# Fitting a nanobody to YoeB, side chain by side chain

A protein surface that mixes charged, polar and oily groups poses an awkward chemical problem. A binder gains by covering the oily ones, but any polar group it strips of water needs a new partner. The site here is such a mixture, spread over helix, strands and loops of YoeB, a putative mRNA interferase from Burkholderiales.

The target sequence: MTQKKKAKNKAAVASNCKVAWSDHAWDDYLYWQKHNLAIVGEINGLIEEISRDPFRGTGKPEALRGDLTGFWSRRITKEDRLVYIVMEGVIHVMACRFHYE

The starting binder, a 118-residue nanobody: EVQLVESGGGLVQPGGSLRLSCAASGYSVSKLALGWYRQAPGKGREFVAAIYELDITSYADSVKGRFTISRDNSKNTVYLQMNSLRAEDTAVYYCAARRHSSFRFSYWGQGTQVTVSS

Backbone model:
């Protein structure tokens, strides 16, 4: 992703802060709501940070590679990652439990 | 149990096109992430394209602009439209899928041969 495209995506999210959940990510989120509310709080905090800057912040933001090209991750716990992609001003959360390795 | 069957491979001239199909059974393609990988003789398996929930797509740099992945939920089938084919696209193409319990592709078809040769 080019620097110009990153700047455009950042501005779009800042002006239209919407979050969409894939079915997989929503199931992960419901798992945490049932089993560990502290993790829900961590996820919510990361999403708040992503709404301000999708590419910088806590959780060691990392652009993913291979079959996950275009996605980003942030660390939730030692074992868990928040996987997301920002498109057209929307934060698409694709997973929030376990990690890709 | 997810089962995947590829079709549509064949012999084509450079610059030509092919459309690969991956028919899924045992699970709805609307609930899966599905992708295509390829393997040329003597080389490792290479990511080609994937389609995720919400129709979010990802492509290897080597195929961007030439290949398009799509999904038809009514036929429980995923397609790979391959345009502007080159000799280096010659490989066995595999359809792959994952369920919600894994973020990595773990179900694989048998593969379909694509040969780009004049």
């Amino acid at each position: 992703m080019t620097q110009k495209k990153k700047a455009k995506n950042k501005a779009a999210v800042a002006s239209n802060c919407k979050v969409a959940w894939s079915d997989h990510a929503w199931d992960d989120y419901l798992y945490w709501q049932k089993h560990n509310l502290a993790i829900v709080g961590e996820i919510n905090g990361l999403i708040e940070e992503i709404s301000r800057d999708p590419f910088r912040g806590t959780g060691k933001p990392e652009a993913l590679r291979g079959d996950l090209t275009g996605f980003w991750s942030r660390r939730i716990t030692k074992e868990d990652r928040l996987v997301y992609i920002v498109m057209e001003g929307v934060i698409h959360v694709m997973a929030c439990r376990f990690h890709y390795e | 149990e997810v089962q995947l069957v590829e079709s549509g491979g064949g012999l084509v001239q450079p610059g030509g096109s092919l459309r690969l199909s991956c028919a899924a059974s045992g699970y709805s393609v609307s609930k899966l992430a599905l992708g295509w990988y390829r393997q040329a003789p003597g080389k490792g398996r290479e990511f080609v394209a994937a389609i995720y929930e919400l129709d979010i797509t990802s492509y290897a740099d080597s195929v961007k602009g030439r290949f398009t992945i799509s999904r038809d939920n009514s036929k429980n089938t995923v397609y790979l439209q391959m345009n502007s084919l080159r000799a280096e696209d010659t490989a066995v193409y595999y359809c792959a899928a994952r369920r919600h319990s894994s973020f990595r592709f773990s179900y694989w078809g048998q593969g379909t041969q694509v040969t780009v040769s004049s």

All structures and binding effects here are computed from modelled interfaces, not measured. Numbering runs sequentially along each chain, with no antibody scheme. Every replacement is in the binder, and each variant is built on and compared with the best design so far. At first that is the starting nanobody, which the modelling cannot place reliably on the target.

## 1. E53R and H100E

How does binding respond to E53R in CDR2 together with H100E in CDR3?

Prediction: Binding is reduced. One replacement reverses a charge and the other adds an acid, but with no reliable pose before or after, the loss cannot be traced to either.

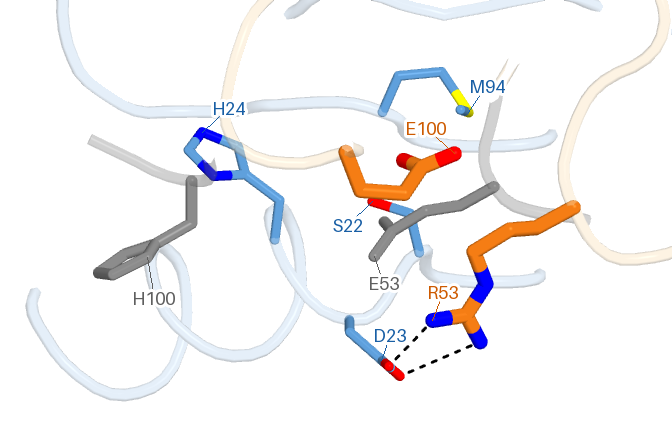
Binder replacements E53R and H100E with target S22, D23, H24 and M94, showing old side chains in gray, new ones in orange and target residues in blue. The close-ups each come from a single predicted structure, whose polar contacts are dashed; the text counts only contacts that most of the models share.

## 2. K31Y and R104F

What is the verdict on K31Y in CDR1 paired with R104F in CDR3?

Prediction: Unfavourable; binding goes down. Two positive side chains become aromatic rings, and the binder's placement stays too uncertain to say why that hurts.

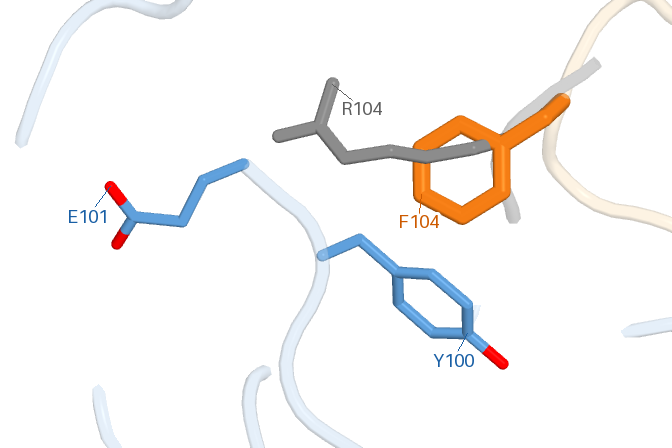
Binder R104F with target Y100 and E101.

## 3. F105M

Should F105M, in CDR3, go into an affinity-maturation round?

Prediction: Optional; binding seems unaffected. Methionine keeps the position hydrophobic while giving up the ring. The pose is still unresolved, and F105 stays.

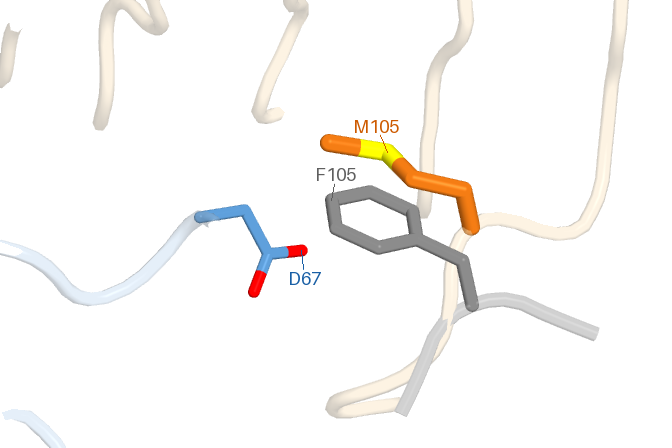
Binder F105M with target D67.

## 4. S58D and R98N

Would a variant with S58D in CDR2 and R98N in CDR3 outcompete the best design so far?

Prediction: No, it would plausibly lose. Both replacements make the binder more negative, though there are no dependable contacts to connect that to the result.

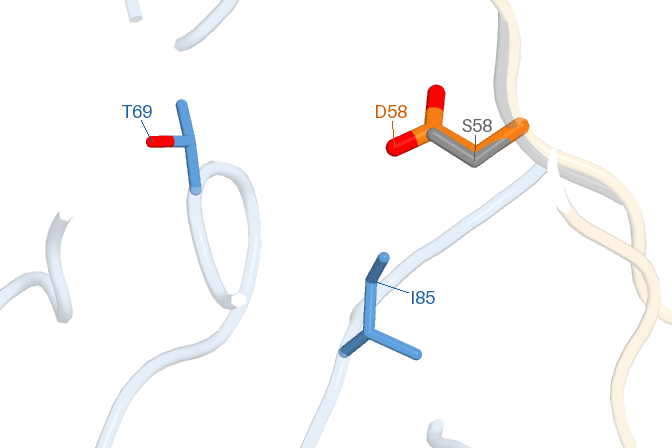
Binder S58D with target T69 and I85, the old binder laid onto the new pose.

## 5. S58G and R104S

Is S58G in CDR2 with R104S in CDR3 a gain, a loss or neutral?

Prediction: A loss. The binder sheds a hydroxyl at one position and a long, charged arm at the other. It remains unplaced, so the cause is open.

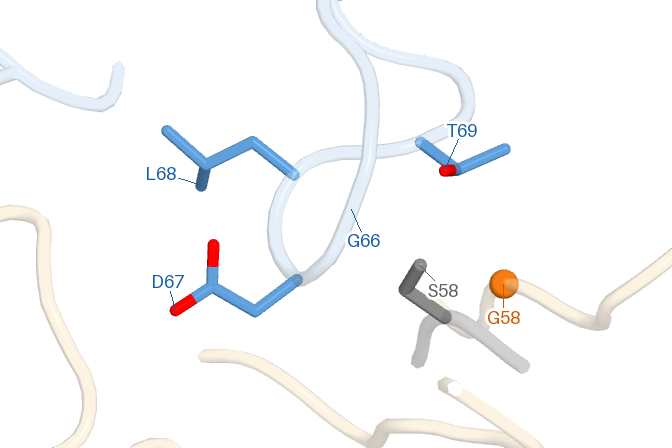
Binder S58G with target G66, D67, L68 and T69.

## 6. Y52T and E53L

What do the adjacent CDR2 replacements Y52T and E53L mean for binding?

Prediction: Weaker binding. The loop loses an aromatic ring and an acid together, and no trustworthy pose separates their effects.

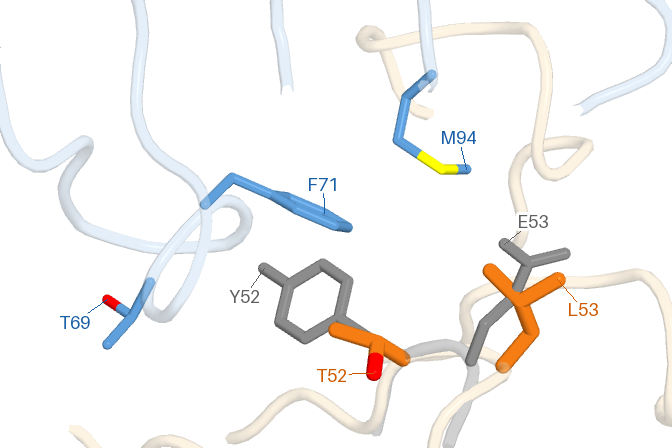
Binder Y52T and E53L with target T69, F71 and M94, the old binder laid onto the new pose.

## 7. R104F

What verdict does CDR3's R104F earn on its own?

Prediction: Unfavourable; binding falls. Phenylalanine here is costly even without K31Y, although the unsettled pose offers no explanation. The starting nanobody is still the best design so far.

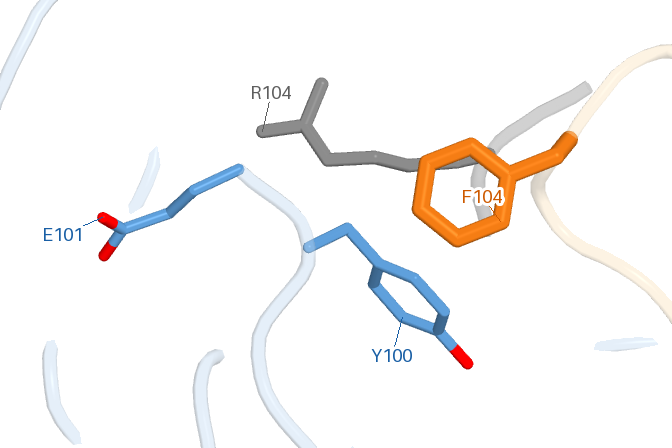
Binder R104F with target Y100 and E101.

## 8. F103A

Does F103A, in CDR3, belong in a maturation round?

Prediction: Yes; it seems to boost binding. A credible pose now emerges, in which the new alanine only grazes target Y100. So slight a contact hardly accounts for the gain. More likely, the bulky ring was keeping CDR3 from settling against the target. F103A is carried forward.

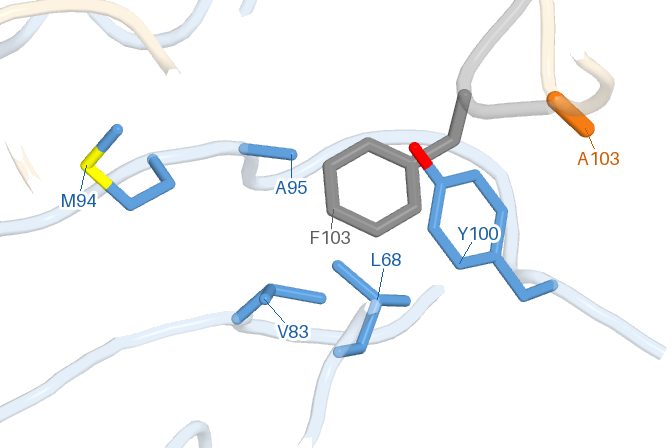
Binder F103A with target L68, V83, M94, A95 and Y100.

## 9. S102R

Would S102R, next door in CDR3, beat the best design so far?

Prediction: Yes, plausibly it would. The serine merely brushes target Y100, whereas arginine forms a salt bridge with the target's helical D28 and lies against its F98. Arginine probably suits this spot because it combines reach, positive charge and a flat end that can rest on an aromatic ring. S102R is kept.

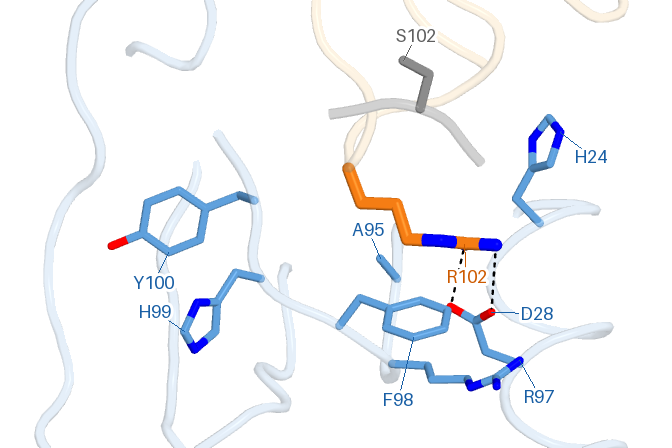
Binder S102R with target H24, D28, A95, R97, F98, H99 and Y100, the old binder laid onto the new pose.

## 10. Y52H and R98K

Gain, loss or neutral: which label fits Y52H in CDR2 with R98K in CDR3?

Prediction: Gain. Histidine preserves tyrosine's hydrogen bond to the backbone of target D67 and its packing on target L68 and F71, and adds packing on D67 itself. Lysine maintains arginine's salt bridge to that same aspartate.

Elsewhere, binder R102 trades target F98 for V83, binder Y37 loses a hydrogen bond to target D67, and binder R104 stops packing on target E101. The smaller side chains may fit better around D67, but the contacts give no clear account, and neither replacement can take sole credit. Both are kept.

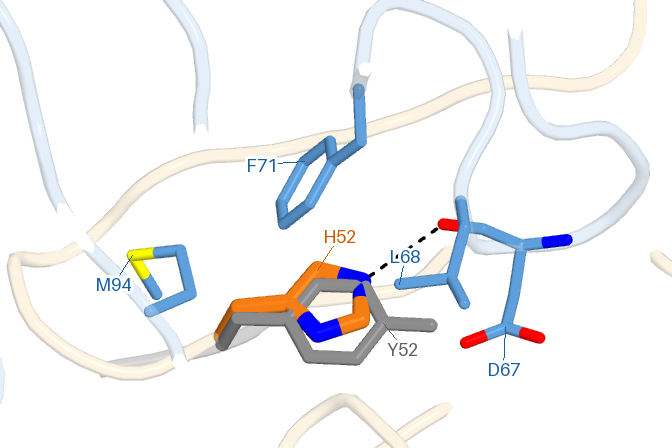
Binder Y52H with target D67, L68, F71 and M94.

## 11. S58F

What is the binding consequence of S58F in CDR2?

Prediction: Greatly reduced binding. Serine hydrogen-bonds to the backbone of target D67 and T69. Phenylalanine cannot, and instead rests on target T69, G70, F71 and I85.

Binder R102 picks up contacts, but binder F47, L54 and I56 lose their packing on target G66, H92 and M87, respectively. The ring appears to remove a polar anchor and dislodge its neighbours, so S58 stays.

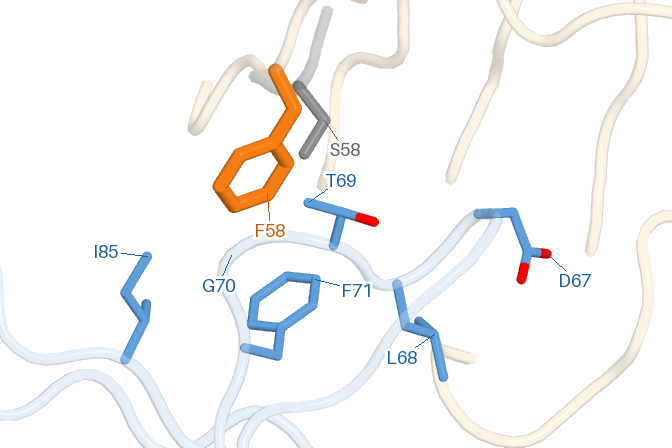
Binder S58F with target D67, L68, T69, G70, F71 and I85.

## 12. F105L

How should we judge F105L in CDR3?

Prediction: Neutral; binding is about flat. The phenylalanine leans on target D67, while leucine finds no lasting contact. Binder H52 also loses packing on D67, and binder E53 its hydrogen bond to target S22. New packing by binder S58 on target T69 and binder R102 on target F98 may compensate. F105 is retained.

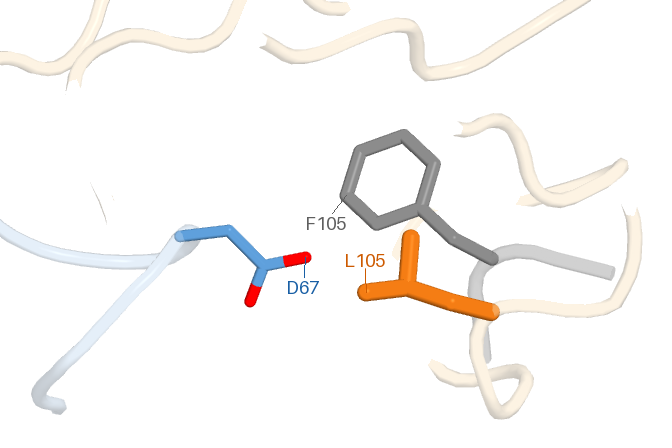
Binder F105L with target D67.

## 13. L54Y

Should L54Y, in CDR2, be taken into maturation?

Prediction: No; it seems to undermine binding badly. Leucine sits against target A20, S22 and H92. Tyrosine keeps A20 and H92 and hydrogen-bonds to the backbone of target W21, but gives up S22.

Binder E53 also loses its bond to target S22, and binder I56 leaves target M94. Despite some new packing elsewhere, the larger ring probably unseats CDR2 from these strands. L54 stays.

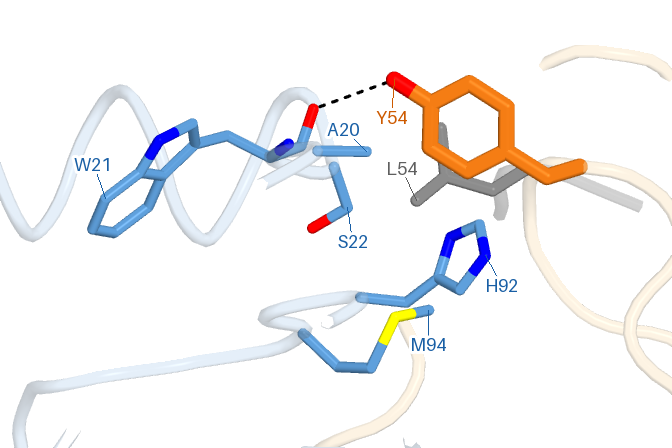
Binder L54Y with target A20, W21, S22, H92 and M94.

## 14. S101T and A103T

Would S101T with A103T, both in CDR3, outcompete the best design so far?

Prediction: Yes, that looks plausible. Neither threonine touches much. Binder T101 skims target L68, F71 and M94, as serine did, though no longer D67. Binder T103 grazes target E101, where alanine by now has no steady partner.

The clearer change is at target H24. Binder E53 switches its hydrogen bond there from target S22 and adds packing, and the backbone of binder R99 bonds to H24 too. Binder R102 leaves target V83. Threonine's branched side chain restricts backbone shape, so the pair may help by organising CDR3. Both are carried forward.

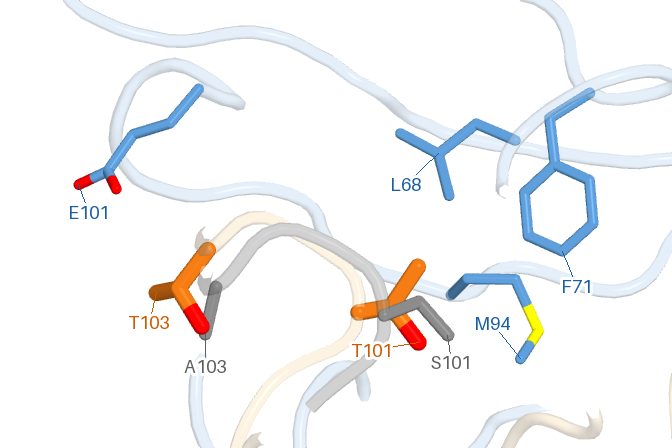
Binder S101T and A103T with target L68, F71, M94 and E101.

## 15. F105L on the updated design

With the threonines in place, is CDR3's F105L a gain, a loss or neutral?

Prediction: A loss. Packing on target D67 disappears as before, but now no new contacts arise to offset it. That may be why a previously neutral replacement becomes costly, and F105 remains.

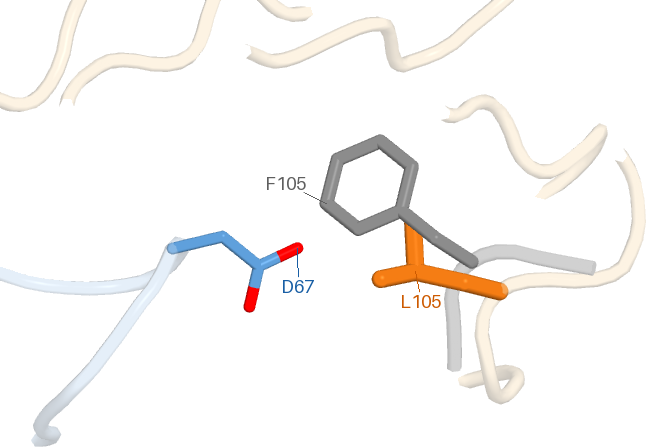
Binder F105L with target D67.

## 16. T101Q and R104L

How does binding fare with T101Q and R104L in CDR3?

Prediction: It is sharply reduced. Glutamine packs on target M94 but lacks threonine's light touch on target L68 and F71. Leucine only brushes target E101, without the hydrogen bond that the backbone of R104 makes there.

Binder R102 also loses its salt bridge to target D28. Since leucine has the same backbone groups as arginine, these losses suggest that the loop shifts, through either replacement or both. Neither is kept.

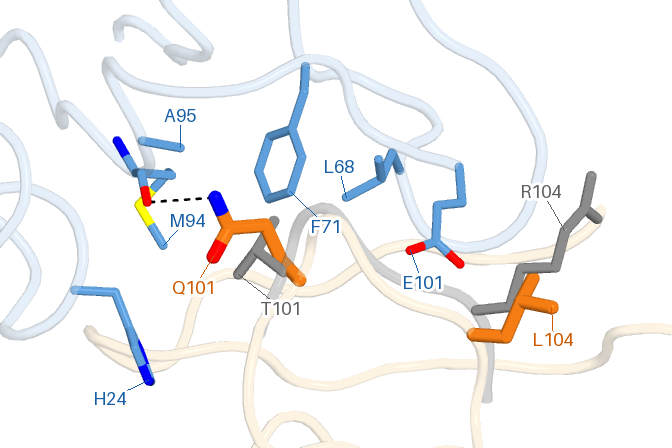
Binder T101Q and R104L with target H24, L68, F71, M94, A95 and E101.

## 17. A50P and R102L

What is the verdict on A50P in CDR2 combined with R102L in CDR3?

Prediction: Strongly unfavourable; binding drops steeply. Proline touches target D67 just as alanine does. Leucine packs on target V83, A95, H99 and Y100, but forfeits arginine's salt bridge to D28, its packing on F98 and its backbone pairing with E101.

Binder T101 gains a bond to the backbone of target M94, while binder S58 loses its bonds to the target backbone and binder F47 leaves target G66. The missing charge and a proline-distorted CDR2 are both plausible causes. Neither replacement is kept.

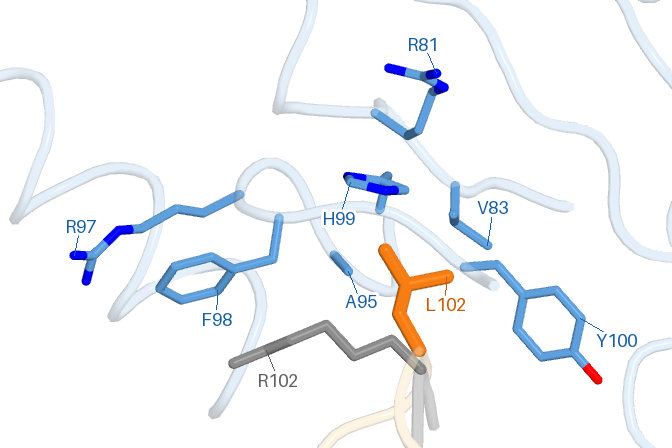
Binder R102L with target R81, V83, A95, R97, F98, H99 and Y100.

## What this target wants from a binder

The overall best is variant 14, which differs from the start by Y52H, R98K, S101T, S102R and F103T. It has a confidently modelled interface and is predicted to bind far better than the starting nanobody.

Its sequence: EVQLVESGGGLVQPGGSLRLSCAASGYSVSKLALGWYRQAPGKGREFVAAIHELDITSYADSVKGRFTISRDNSKNTVYLQMNSLRAEDTAVYYCAAKRHTRTRFSYWGQGTQVTVSS

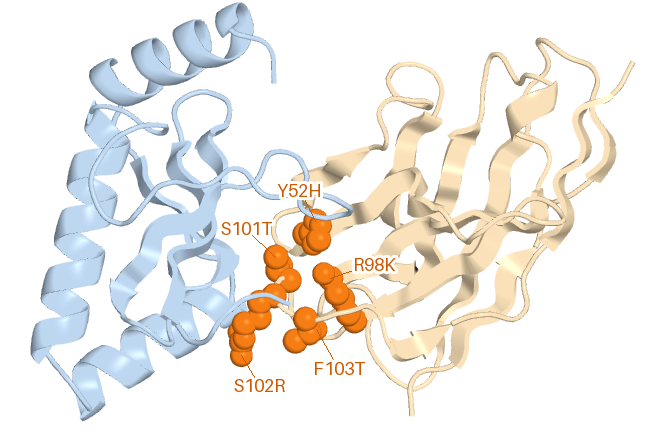
The final complex, with the target in pale blue, the binder in pale orange and side chains that differ from the start as orange spheres.

The predictions favour surrounding the target's D67 loop. Binder K98 supplies a positive partner for the aspartate, H52 and the small hydroxyl side chain of S58 bond to the loop's backbone, and framework F47 packs against it along with A50 and F105. On the neighbouring strands, medium-sized aliphatic side chains appear to fit: binder L54 meets target H92, and binder I56 covers target I85, M87, H92 and M94, plus loop residue F71.

At the target's helix, the models favour polar partners. Binder E53, H100 and the backbone of R99 hydrogen-bond to target H24, although E53 sits near the like-charged target D23. Binder position 102 suits a long, positive arginine, which reaches target D28 and packs on target F98 and Y100. The backbones of binder R102 and R104 hold target E101, with compact threonines preferred as a pair at binder positions 101 and 103.

The predictions argue against bulky rings at binder positions 54, 58, 103 and 104, and against shrinking F105 to leucine in the final design. They also disfavour the pairs T101Q with R104L and A50P with R102L. In these models, new packing is a poor trade when it costs an established salt bridge or backbone hydrogen bond.